# Reshaping a minibinder, swap by swap

The target is a mycothiol-dependent maleylpyruvate isomerase metal-binding domain-containing protein from Actinomycetota.

Target sequence: MTTTTGHHRSKNDPRQPLLDRDTAGRLAETEYERVAEMLERLTPEQWGTQTDCTEWDVRAMAGHMLGMIQMLASWPEMIRQQIASGRRAKREGCLPIDAMTALQVEKNAGLSTGELIAEVRRSAPKAARHRRGAPGVMRTQTMEDNGEWWSMGYLFDVILTRDPFMHRVDIASATGVAMTATPEHEGVIIDDVVTEWAGRHGQAFDLELTGPAGGRWHHGGHSGAGENLTMDAFEFCRALSGRAPAEGLLRTQVPF

Starting binder: MEKKSKYGDLFYFSEKEFELFQAKLIAFAIVTKIAKKLGKPDKATEVLKKIFKKLDEIFEELN

Predicted starting complex, target first:
Amino acid sequence: MTTTTGHHRSKNDPRQPLLDRDTAGRLAETEYERVAEMLERLTPEQWGTQTDCTEWDVRAMAGHMLGMIQMLASWPEMIRQQIASGRRAKREGCLPIDAMTALQVEKNAGLSTGELIAEVRRSAPKAARHRRGAPGVMRTQTMEDNGEWWSMGYLFDVILTRDPFMHRVDIASATGVAMTATPEHEGVIIDDVVTEWAGRHGQAFDLELTGPAGGRWHHGGHSGAGENLTMDAFEFCRALSGRAPAEGLLRTQVPF
Amino acid sequence: MEKKSKYGDLFYFSEKEFELFQAKLIAFAIVTKIAKKLGKPDKATEVLKKIFKKLDEIFEELN
């Protein structure tokens, strides 16, 4: 039996989504609903709270999340954001993703919090539908992220859900507002993260994640005795995303 | 040399591949819209395969 590493360093071997299309589609819809629900619970003071994303308070972060939803919901907006971000990245000498997110924050800065939430709720169903309905010809195209190759299927099914999920974690961490956590949504996202993380480091471990989205995972077949880890499920995600200090196996990062 | 997003996300595009990725997204949006308007949405996939192949060739030729 041939052991597969976790490296996808060739365009011909891009990282693929592990989630099936139906599960990924359900997660996309539910995640957008959870974003709107969380934003509706924030006080005016909480909207102004600084997050661990160094350049954003909660208001700016919400503007970014809406901007991503708007881009995915509308072909004209997709084209506008792609062209504008490319021009800005060249002009300012910054990463294209940083240019795109800055434009999103700026576009949405004039909305009241009520208008922002309404736009999330209005745009999210179409964004989720477009992600779910992306045809195979698009899903098989590849992109390169920091030396790792991804299929567009991985972007649409996995990364575009992890992004708003992780920003909900950011908002909860910054404000103290409780993040909704259910086995059937956050637990599925976290299980996919743990599975990918395990594949990336390839080492033995016993992991317990506490909370309603947590669980237990064991992997002993590749390298022998491994680490025993017990921690909060959302704190695990913060460590893997580089938002918090990480030691041992937690230094193996996962894209969010 | 590894680049990191200043917004805490590990998700970002390589500078070299960003324009190709962007061109493919724009082409996808345009072809899908045109095919639907012409009443031929089932033809969009075949057209996109041809366009994406040509874009790959152009990008390789220019780099």

All structures and changes in binding described here are computed predictions, not measurements.

## 1. Positions 7, 18 and 28

What happens when the starting binder, our first reference, changes tyrosine 7 to leucine, phenylalanine 18 to leucine and phenylalanine 28 to methionine?

Prediction: The variant underperforms in silico and is dropped. Binder loop residue 7 leaves the target's Glu55, Trp56 and Asp98. In the binder's first helix, residue 18 moves from target Gly86 and Pro96 to Gln82 and Ile83, while residue 28 loses target Trp75. The whole pose shifts, suggesting that one or more of these rings helps seat the binder.

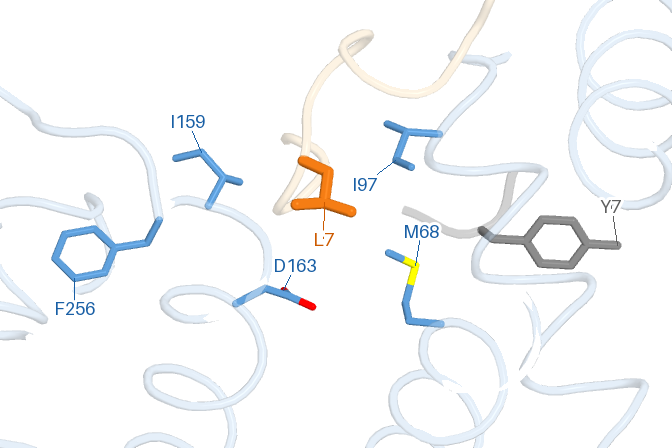
Tyrosine 7 (gray, old binder overlaid on the new pose) to leucine (orange), with target Ile97, Asp163 and Phe256 in blue. These views use one predicted model apiece and draw its polar contacts as dashes; some don't hold up in repeat predictions, and the text doesn't count them.

## 2. Positions 10 and 15

How does the binder respond to swapping leucine 10 to asparagine and glutamate 15 to glutamine?

Prediction: Predicted affinity is higher, and this variant becomes the reference. In the binder's loop, Leu10 only grazed the target, whereas Asn10 hydrogen-bonds to target Gln253 and the backbone of Leu240, Val254 and Phe256. Binder Gln15, in the first helix, adds a bond to the target's Gly86 backbone. Amides both donate and accept hydrogen bonds, which probably suits this exposed backbone.

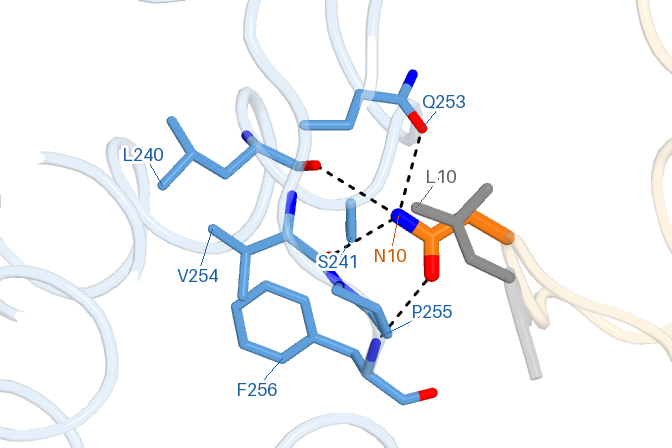
Leucine 10 to asparagine, with target Leu240, Ser241 and Gln253 through Phe256.

## 3. Positions 2 and 52

What follows from changing glutamate 2 to aspartate and phenylalanine 52 to tyrosine?

Prediction: Computed binding is about the same, so the reference stays. The shorter Asp2 in the binder's loop gives up an already faint contact with target Asn146. On the binder's second helix, Tyr52 still rests against target Val137 and Gln141 but loses Met138. A hydroxyl on this ring appears tolerable.

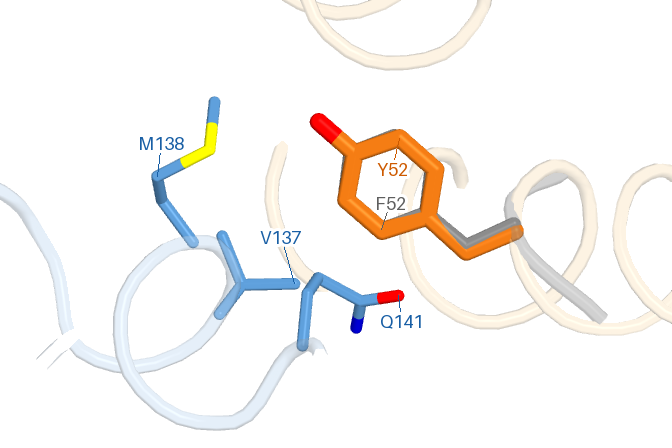
Phenylalanine 52 to tyrosine, with target Val137, Met138 and Gln141.

## 4. Positions 11 and 21

How does a variant fare with phenylalanine 11 to methionine and phenylalanine 21 to isoleucine?

Prediction: It roughly matches the reference in silico and is not kept. Binder loop residue 11 retains target Trp150 and trades Ile159 and Phe256 for Ile97. In the first helix, binder Ile21 keeps target Met143 but loses Gln82 and Met152. Both largely nonpolar sites seem to accept a hydrophobic side chain without a ring.

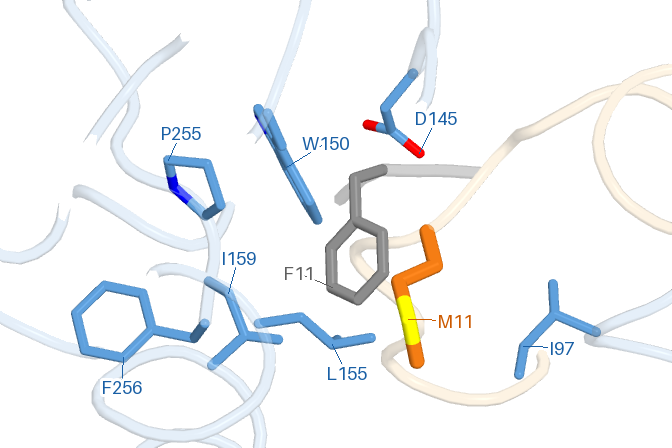
Phenylalanine 11 to methionine, with target Ile97, Trp150, Ile159 and Phe256.

## 5. Positions 7 and 17

What is the effect of tyrosine 7 to asparagine together with glutamate 17 to leucine?

Prediction: The pair is predicted to impair binding, and the reference stands. Binder Tyr7 spanned target Glu55, Trp56, Asp98 and Thr101; the small asparagine reaches only Trp56. Binder Leu17 stays against target Glu144 and Trp149, but its side chain cannot keep the hydrogen bond to the Glu144 backbone. Binder Asn10 also sheds bonds, and any of these losses could matter.

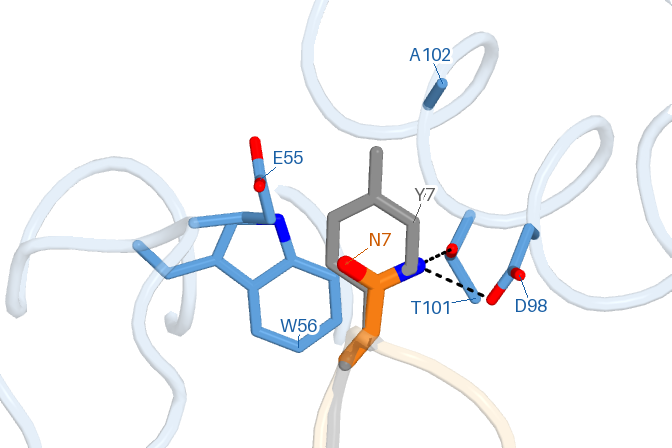
Tyrosine 7 to asparagine, with target Glu55, Trp56, Asp98 and Thr101.

## 6. Positions 8 and 15

What comes of swapping glycine 8 to tyrosine and glutamine 15 to tryptophan?

Prediction: Predicted affinity is lower, so neither swap is kept. Binder Tyr8 leans on target Arg243, replacing a hydrogen bond from the glycine backbone. Binder Trp15 lies against target Ala89 and Lys90 instead of bonding to Gly86. Glycine permits unusual backbone angles, so its removal may distort the loop, where binder Asn10 loses hydrogen bonds too.

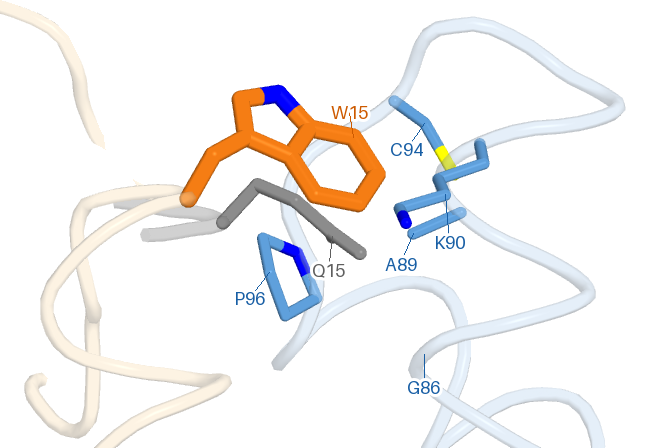
Glutamine 15 to tryptophan, with target Gly86, Ala89 and Lys90.

## 7. Positions 9, 18 and 21

How do aspartate 9 to glutamate, phenylalanine 18 to tryptophan and phenylalanine 21 to methionine act together?

Prediction: They are predicted to improve binding and are carried forward. Binder Trp18 contacts target Pro96, Ile97 and Met100 and hydrogen-bonds to Gln82 and Ser85. Its larger ring and polar NH plausibly suit this mixed surface, though the swap is not tested alone. Binder Met21 keeps target Met143 and Met152, while loop residue 9 remains near the similarly charged target Asp163.

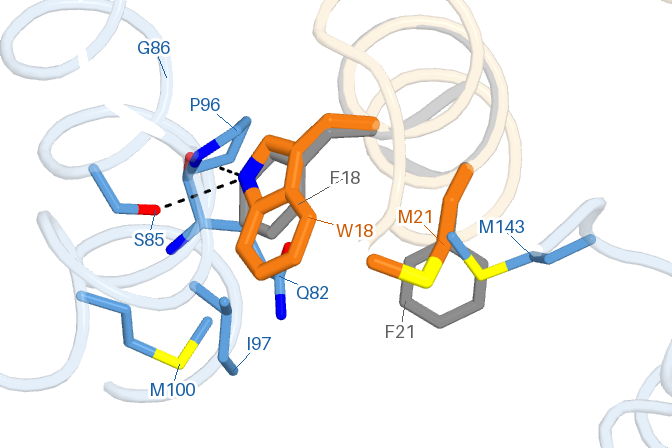
Phenylalanine 18 to tryptophan and phenylalanine 21 to methionine, with target Gln82, Ser85, Pro96, Met100 and Met143.

## 8. Positions 4, 9, 24 and 52

What happens with lysine 4 to serine, glutamate 9 to isoleucine, lysine 24 to leucine and phenylalanine 52 to asparagine?

Prediction: Predicted affinity is far lower, and the variant is discarded. Binder residues 4 and 24 lose their hydrogen bonds to the target's Gly242 backbone and Gln141, respectively. Binder Asn52 bonds to target Gln141 but no longer covers Met138. Binder Ile9 removes a negative charge beside target Asp163, yet any benefit seems outweighed.

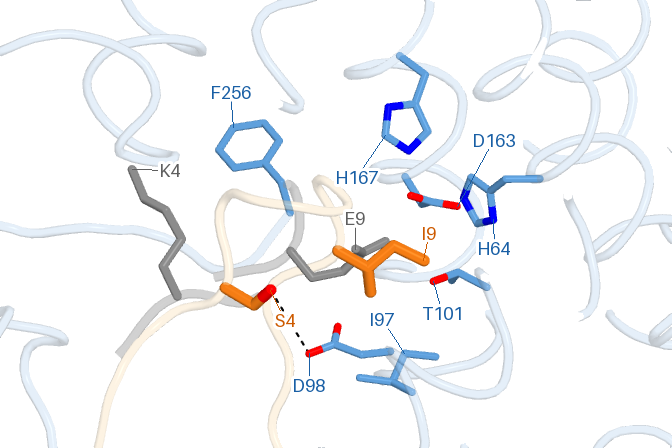
Glutamate 9 to isoleucine and lysine 4 to serine, with target His64, Ile97, Asp163 and His167.

## 9. Positions 9, 21 and 60

Where do glutamate 9 to alanine, methionine 21 to tyrosine and glutamate 60 to proline lead?

Prediction: These swaps are predicted to diminish binding and are set aside. Binder Tyr21 adds contacts with target Gln82 and Leu155, but binder Trp18 loses a hydrogen bond to that glutamine. Binder Ala9 merely brushes target Phe256. Proline may disturb the end of the binder's second helix, where a faint contact with target Lys11 disappears. The contacts single out no cause.

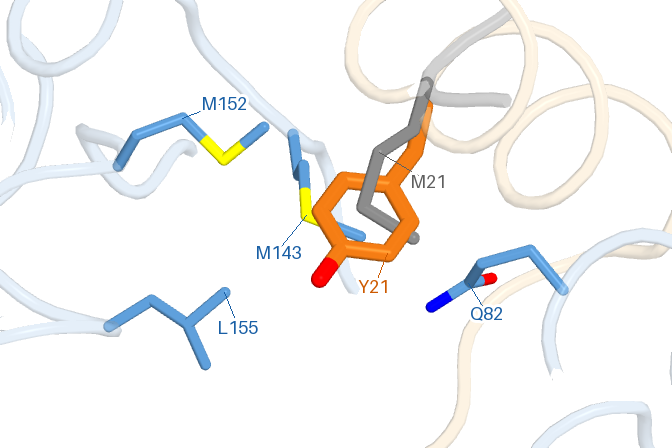
Methionine 21 to tyrosine, with target Gln82, Met143, Met152 and Leu155.

## 10. Positions 11, 17, 19 and 34

What results from phenylalanine 11 to tryptophan, glutamate 17 to glutamine, glutamate 19 to aspartate and isoleucine 34 to leucine?

Prediction: This variant outperforms the reference in silico and replaces it. Binder Trp11 keeps target Trp150 and Ile159, meets Pro255 and hydrogen-bonds to the Phe256 backbone. Binder Gln17 preserves the bond to the target's Glu144 backbone without placing a negative charge beside that acid. Either change could help. Binder Asp19 maintains the salt bridge to target Lys90, and binder residue 34 still makes no lasting contact.

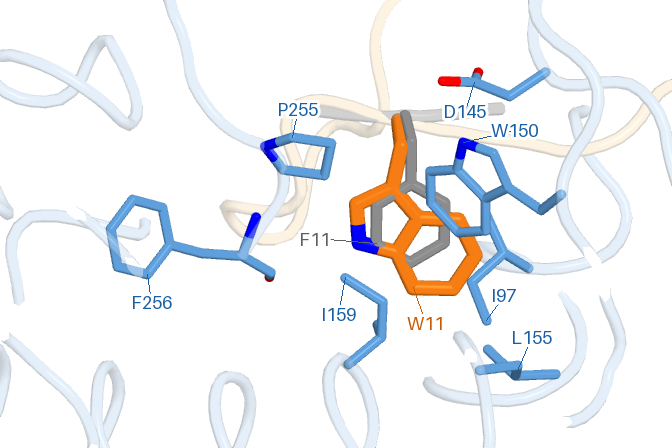
Phenylalanine 11 to tryptophan, with target Trp150, Ile159, Pro255 and Phe256.

## 11. Positions 13 and 48

How does the binder take phenylalanine 13 to methionine and leucine 48 to isoleucine?

Prediction: It underperforms in silico, leaving the reference in place. In the binder's loop, Phe13 lay across target Met143, Glu144, Asp145 and Trp150, while methionine reaches only Met143. Binder residue 48, on the second helix, touches target Val137 either way, so losing the broad ring is the likelier cause.

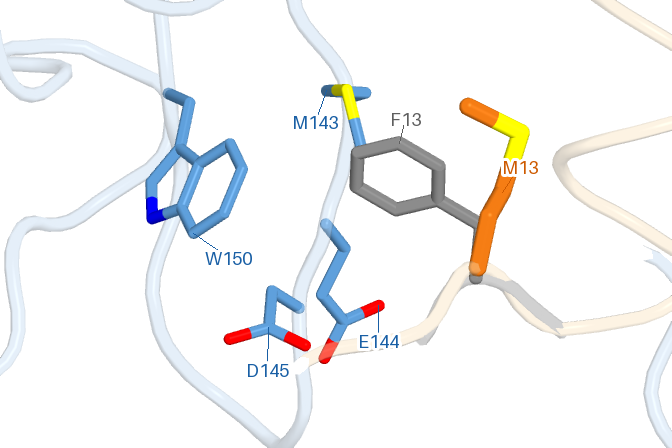
Phenylalanine 13 to methionine, with target Met143, Glu144, Asp145 and Trp150.

## 12. Positions 21 and 29

What do methionine 21 to leucine and alanine 29 to glycine do?

Prediction: Modelled affinity is essentially unchanged, and the reference is retained. Binder Leu21 meets target Met143 and Met152 just as methionine did, consistent with a site that accepts several nonpolar shapes. Farther along the first helix, binder residue 29 only skims the target before and after.

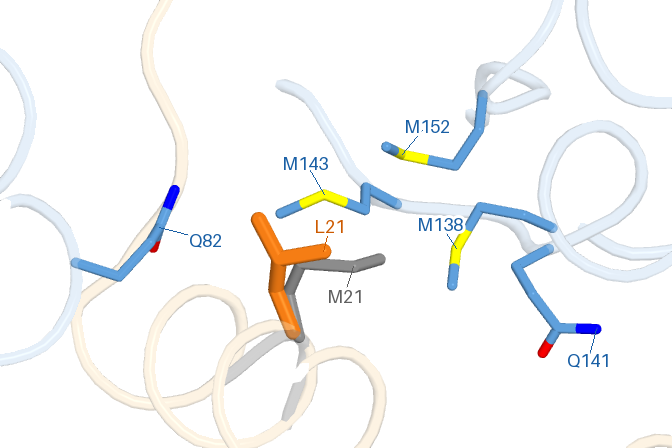
Methionine 21 to leucine, with target Gln82, Met143 and Met152.

## 13. Positions 7, 13 and 28

What is the outcome of tyrosine 7 to phenylalanine, phenylalanine 13 to tyrosine and phenylalanine 28 to leucine?

Prediction: The combination is predicted to impair binding and is dropped. Without its hydroxyl, binder residue 7 loses target Thr101; with an added hydroxyl, binder residue 13 keeps only target Met143. Binder Leu28 preserves contact with target Trp75, Pro135 and Met138. Binder Gly8 and Asn10 lose hydrogen bonds, suggesting that the loop's fit is sensitive to small changes.

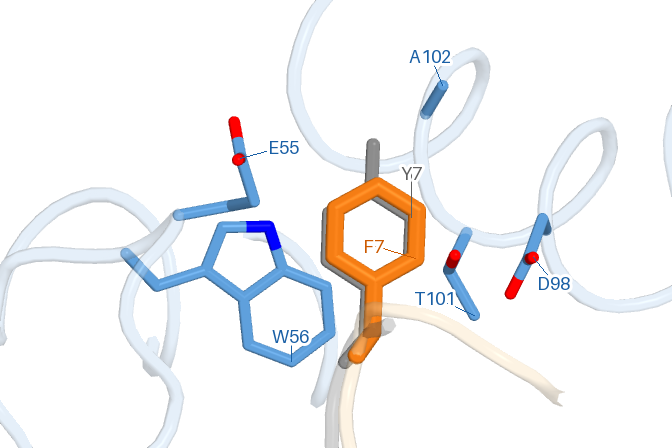
Tyrosine 7 to phenylalanine, with target Glu55, Trp56, Asp98 and Thr101.

## 14. Positions 15, 48 and 49

How does a variant with glutamine 15 to arginine, leucine 48 to lysine and lysine 49 to methionine compare?

Prediction: It comes out about level in silico and is not adopted. Binder Arg15 lies along target Ala89, Lys90 and Pro96 but lacks the bond to Gly86, and binder Asp19 loses its salt bridge. Binder Lys48 and Met49 both rest on target Val137. Added surface contact may offset the lost polar interactions.

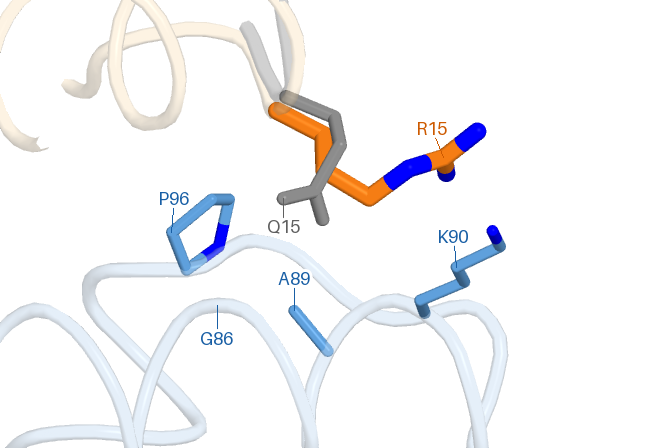
Glutamine 15 to arginine, with target Gly86, Ala89, Lys90 and Pro96.

## 15. Positions 22 and 48

What follows from glutamine 22 to glutamate and leucine 48 to arginine?

Prediction: The swaps are predicted to boost binding, giving a new reference. Binder residue 22, in the first helix, still meets target Gln82 and Ile83. Binder residue 48 still meets target Val137, which binder Phe28 now touches as well. Such similar contacts do not readily explain the gain.

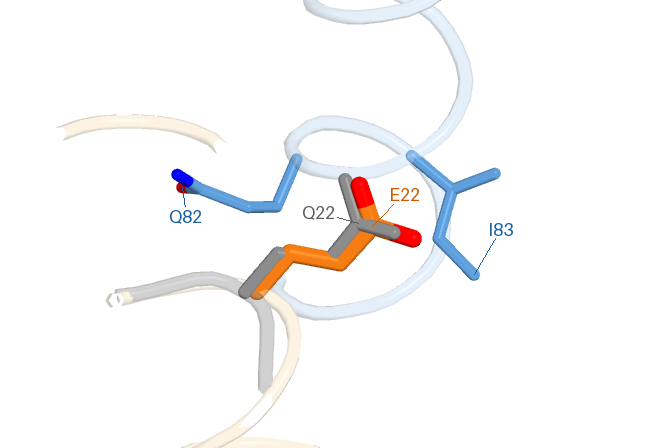
Glutamine 22 to glutamate, with target Gln82 and Ile83.

## 16. Positions 15 and 48

What happens on changing glutamine 15 to phenylalanine and arginine 48 to asparagine?

Prediction: Predicted affinity is lower, so the reference holds. Binder Phe15 covers target Ala89, Lys90 and Pro96, but its ring cannot hydrogen-bond to Gly86. Binder Asn48 stays on target Val137. Since variant 14 lost the same bond without a net penalty, loosened contacts at binder Tyr7 and Asn10 may also contribute.

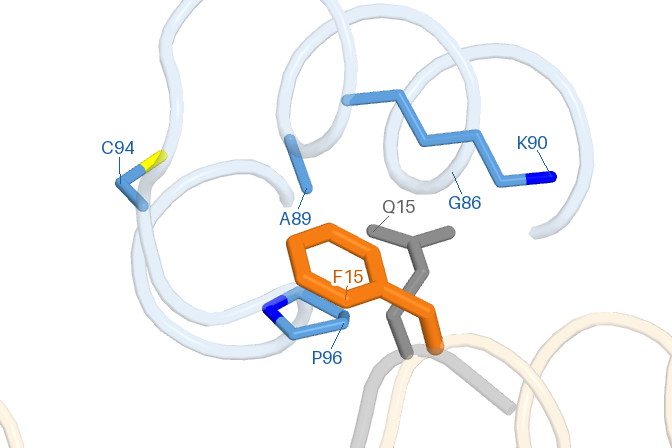
Glutamine 15 to phenylalanine, with target Gly86, Ala89, Lys90 and Pro96.

## 17. Positions 22 and 25

How does the binder fare with glutamate 22 to lysine and leucine 25 to alanine?

Prediction: It underperforms by a wide margin in silico, and neither swap is kept. In the first helix, binder Leu25 nestled against target Trp75, Met78 and Gln82; alanine only grazes Met138, probably leaving a gap. Binder Lys22 loses target Ile83 and scarcely reaches Gln82, to which binder Trp18 also loses hydrogen bonds. Either swap could drive the decline.

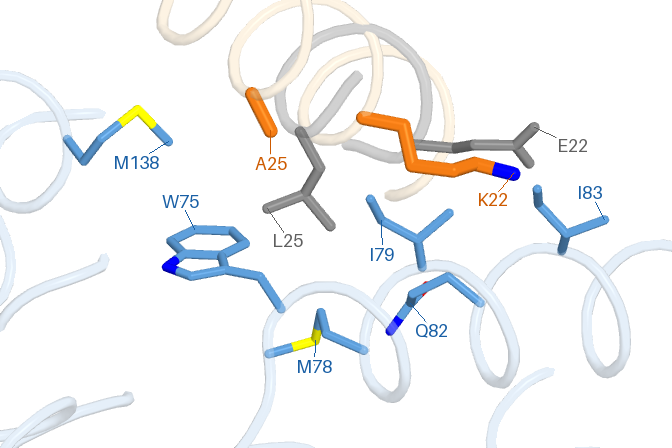
Leucine 25 to alanine and glutamate 22 to lysine, with target Trp75, Met78, Gln82 and Ile83.

## The resulting design

Variant 15 is the best overall, with far higher predicted affinity than the start. It also carries the swaps from variants 2, 7 and 10.

Final binder: MEKKSKYGENWYFSQKQWDLMEAKLIAFAIVTKLAKKLGKPDKATEVRKKIFKKLDEIFEELN

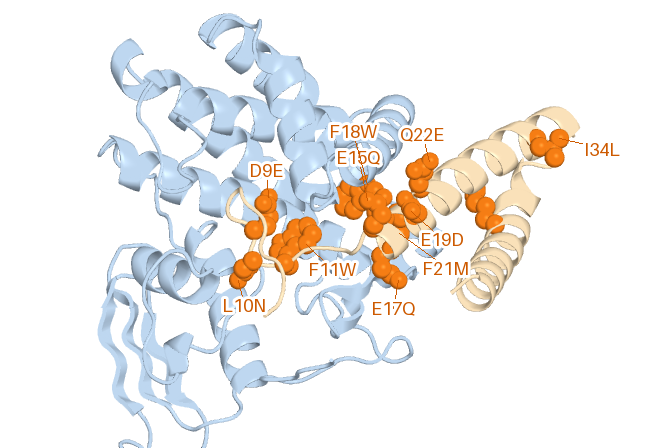
The final complex, with the target pale blue, the binder pale orange and side chains that differ from the start as orange spheres.

## What this target wants

Because the swaps come in groups, preferences at single positions are inferences.

In the binder's loop, the predictions favor tyrosine at 7, glycine at 8, a small amide at 10 to bond with target backbone, and phenylalanine at 13. They favor tryptophan at binder positions 11 and 18, where it combines broad packing with hydrogen bonding.

Along the binder's first helix, they favor neutral amides at 15 and 17, a nonpolar residue such as methionine or leucine at 21, and hydrophobic bulk at 25 and 28. The best design also pairs binder Asp19 with target Lys90 and binder Lys24 with target Gln141. On the binder's second helix, a ring at 52 suits the patch around target Val137, and binder Arg48 is favored in combination with Glu22.

The predictions argue against replacing binder Tyr7 or Phe13, putting rings at 8 or 15, and shrinking 18. The largest predicted losses come from the variant pairing alanine at 25 with lysine at 22, and from the one whose swaps include removing the lysines at 4 and 24 and the ring at 52.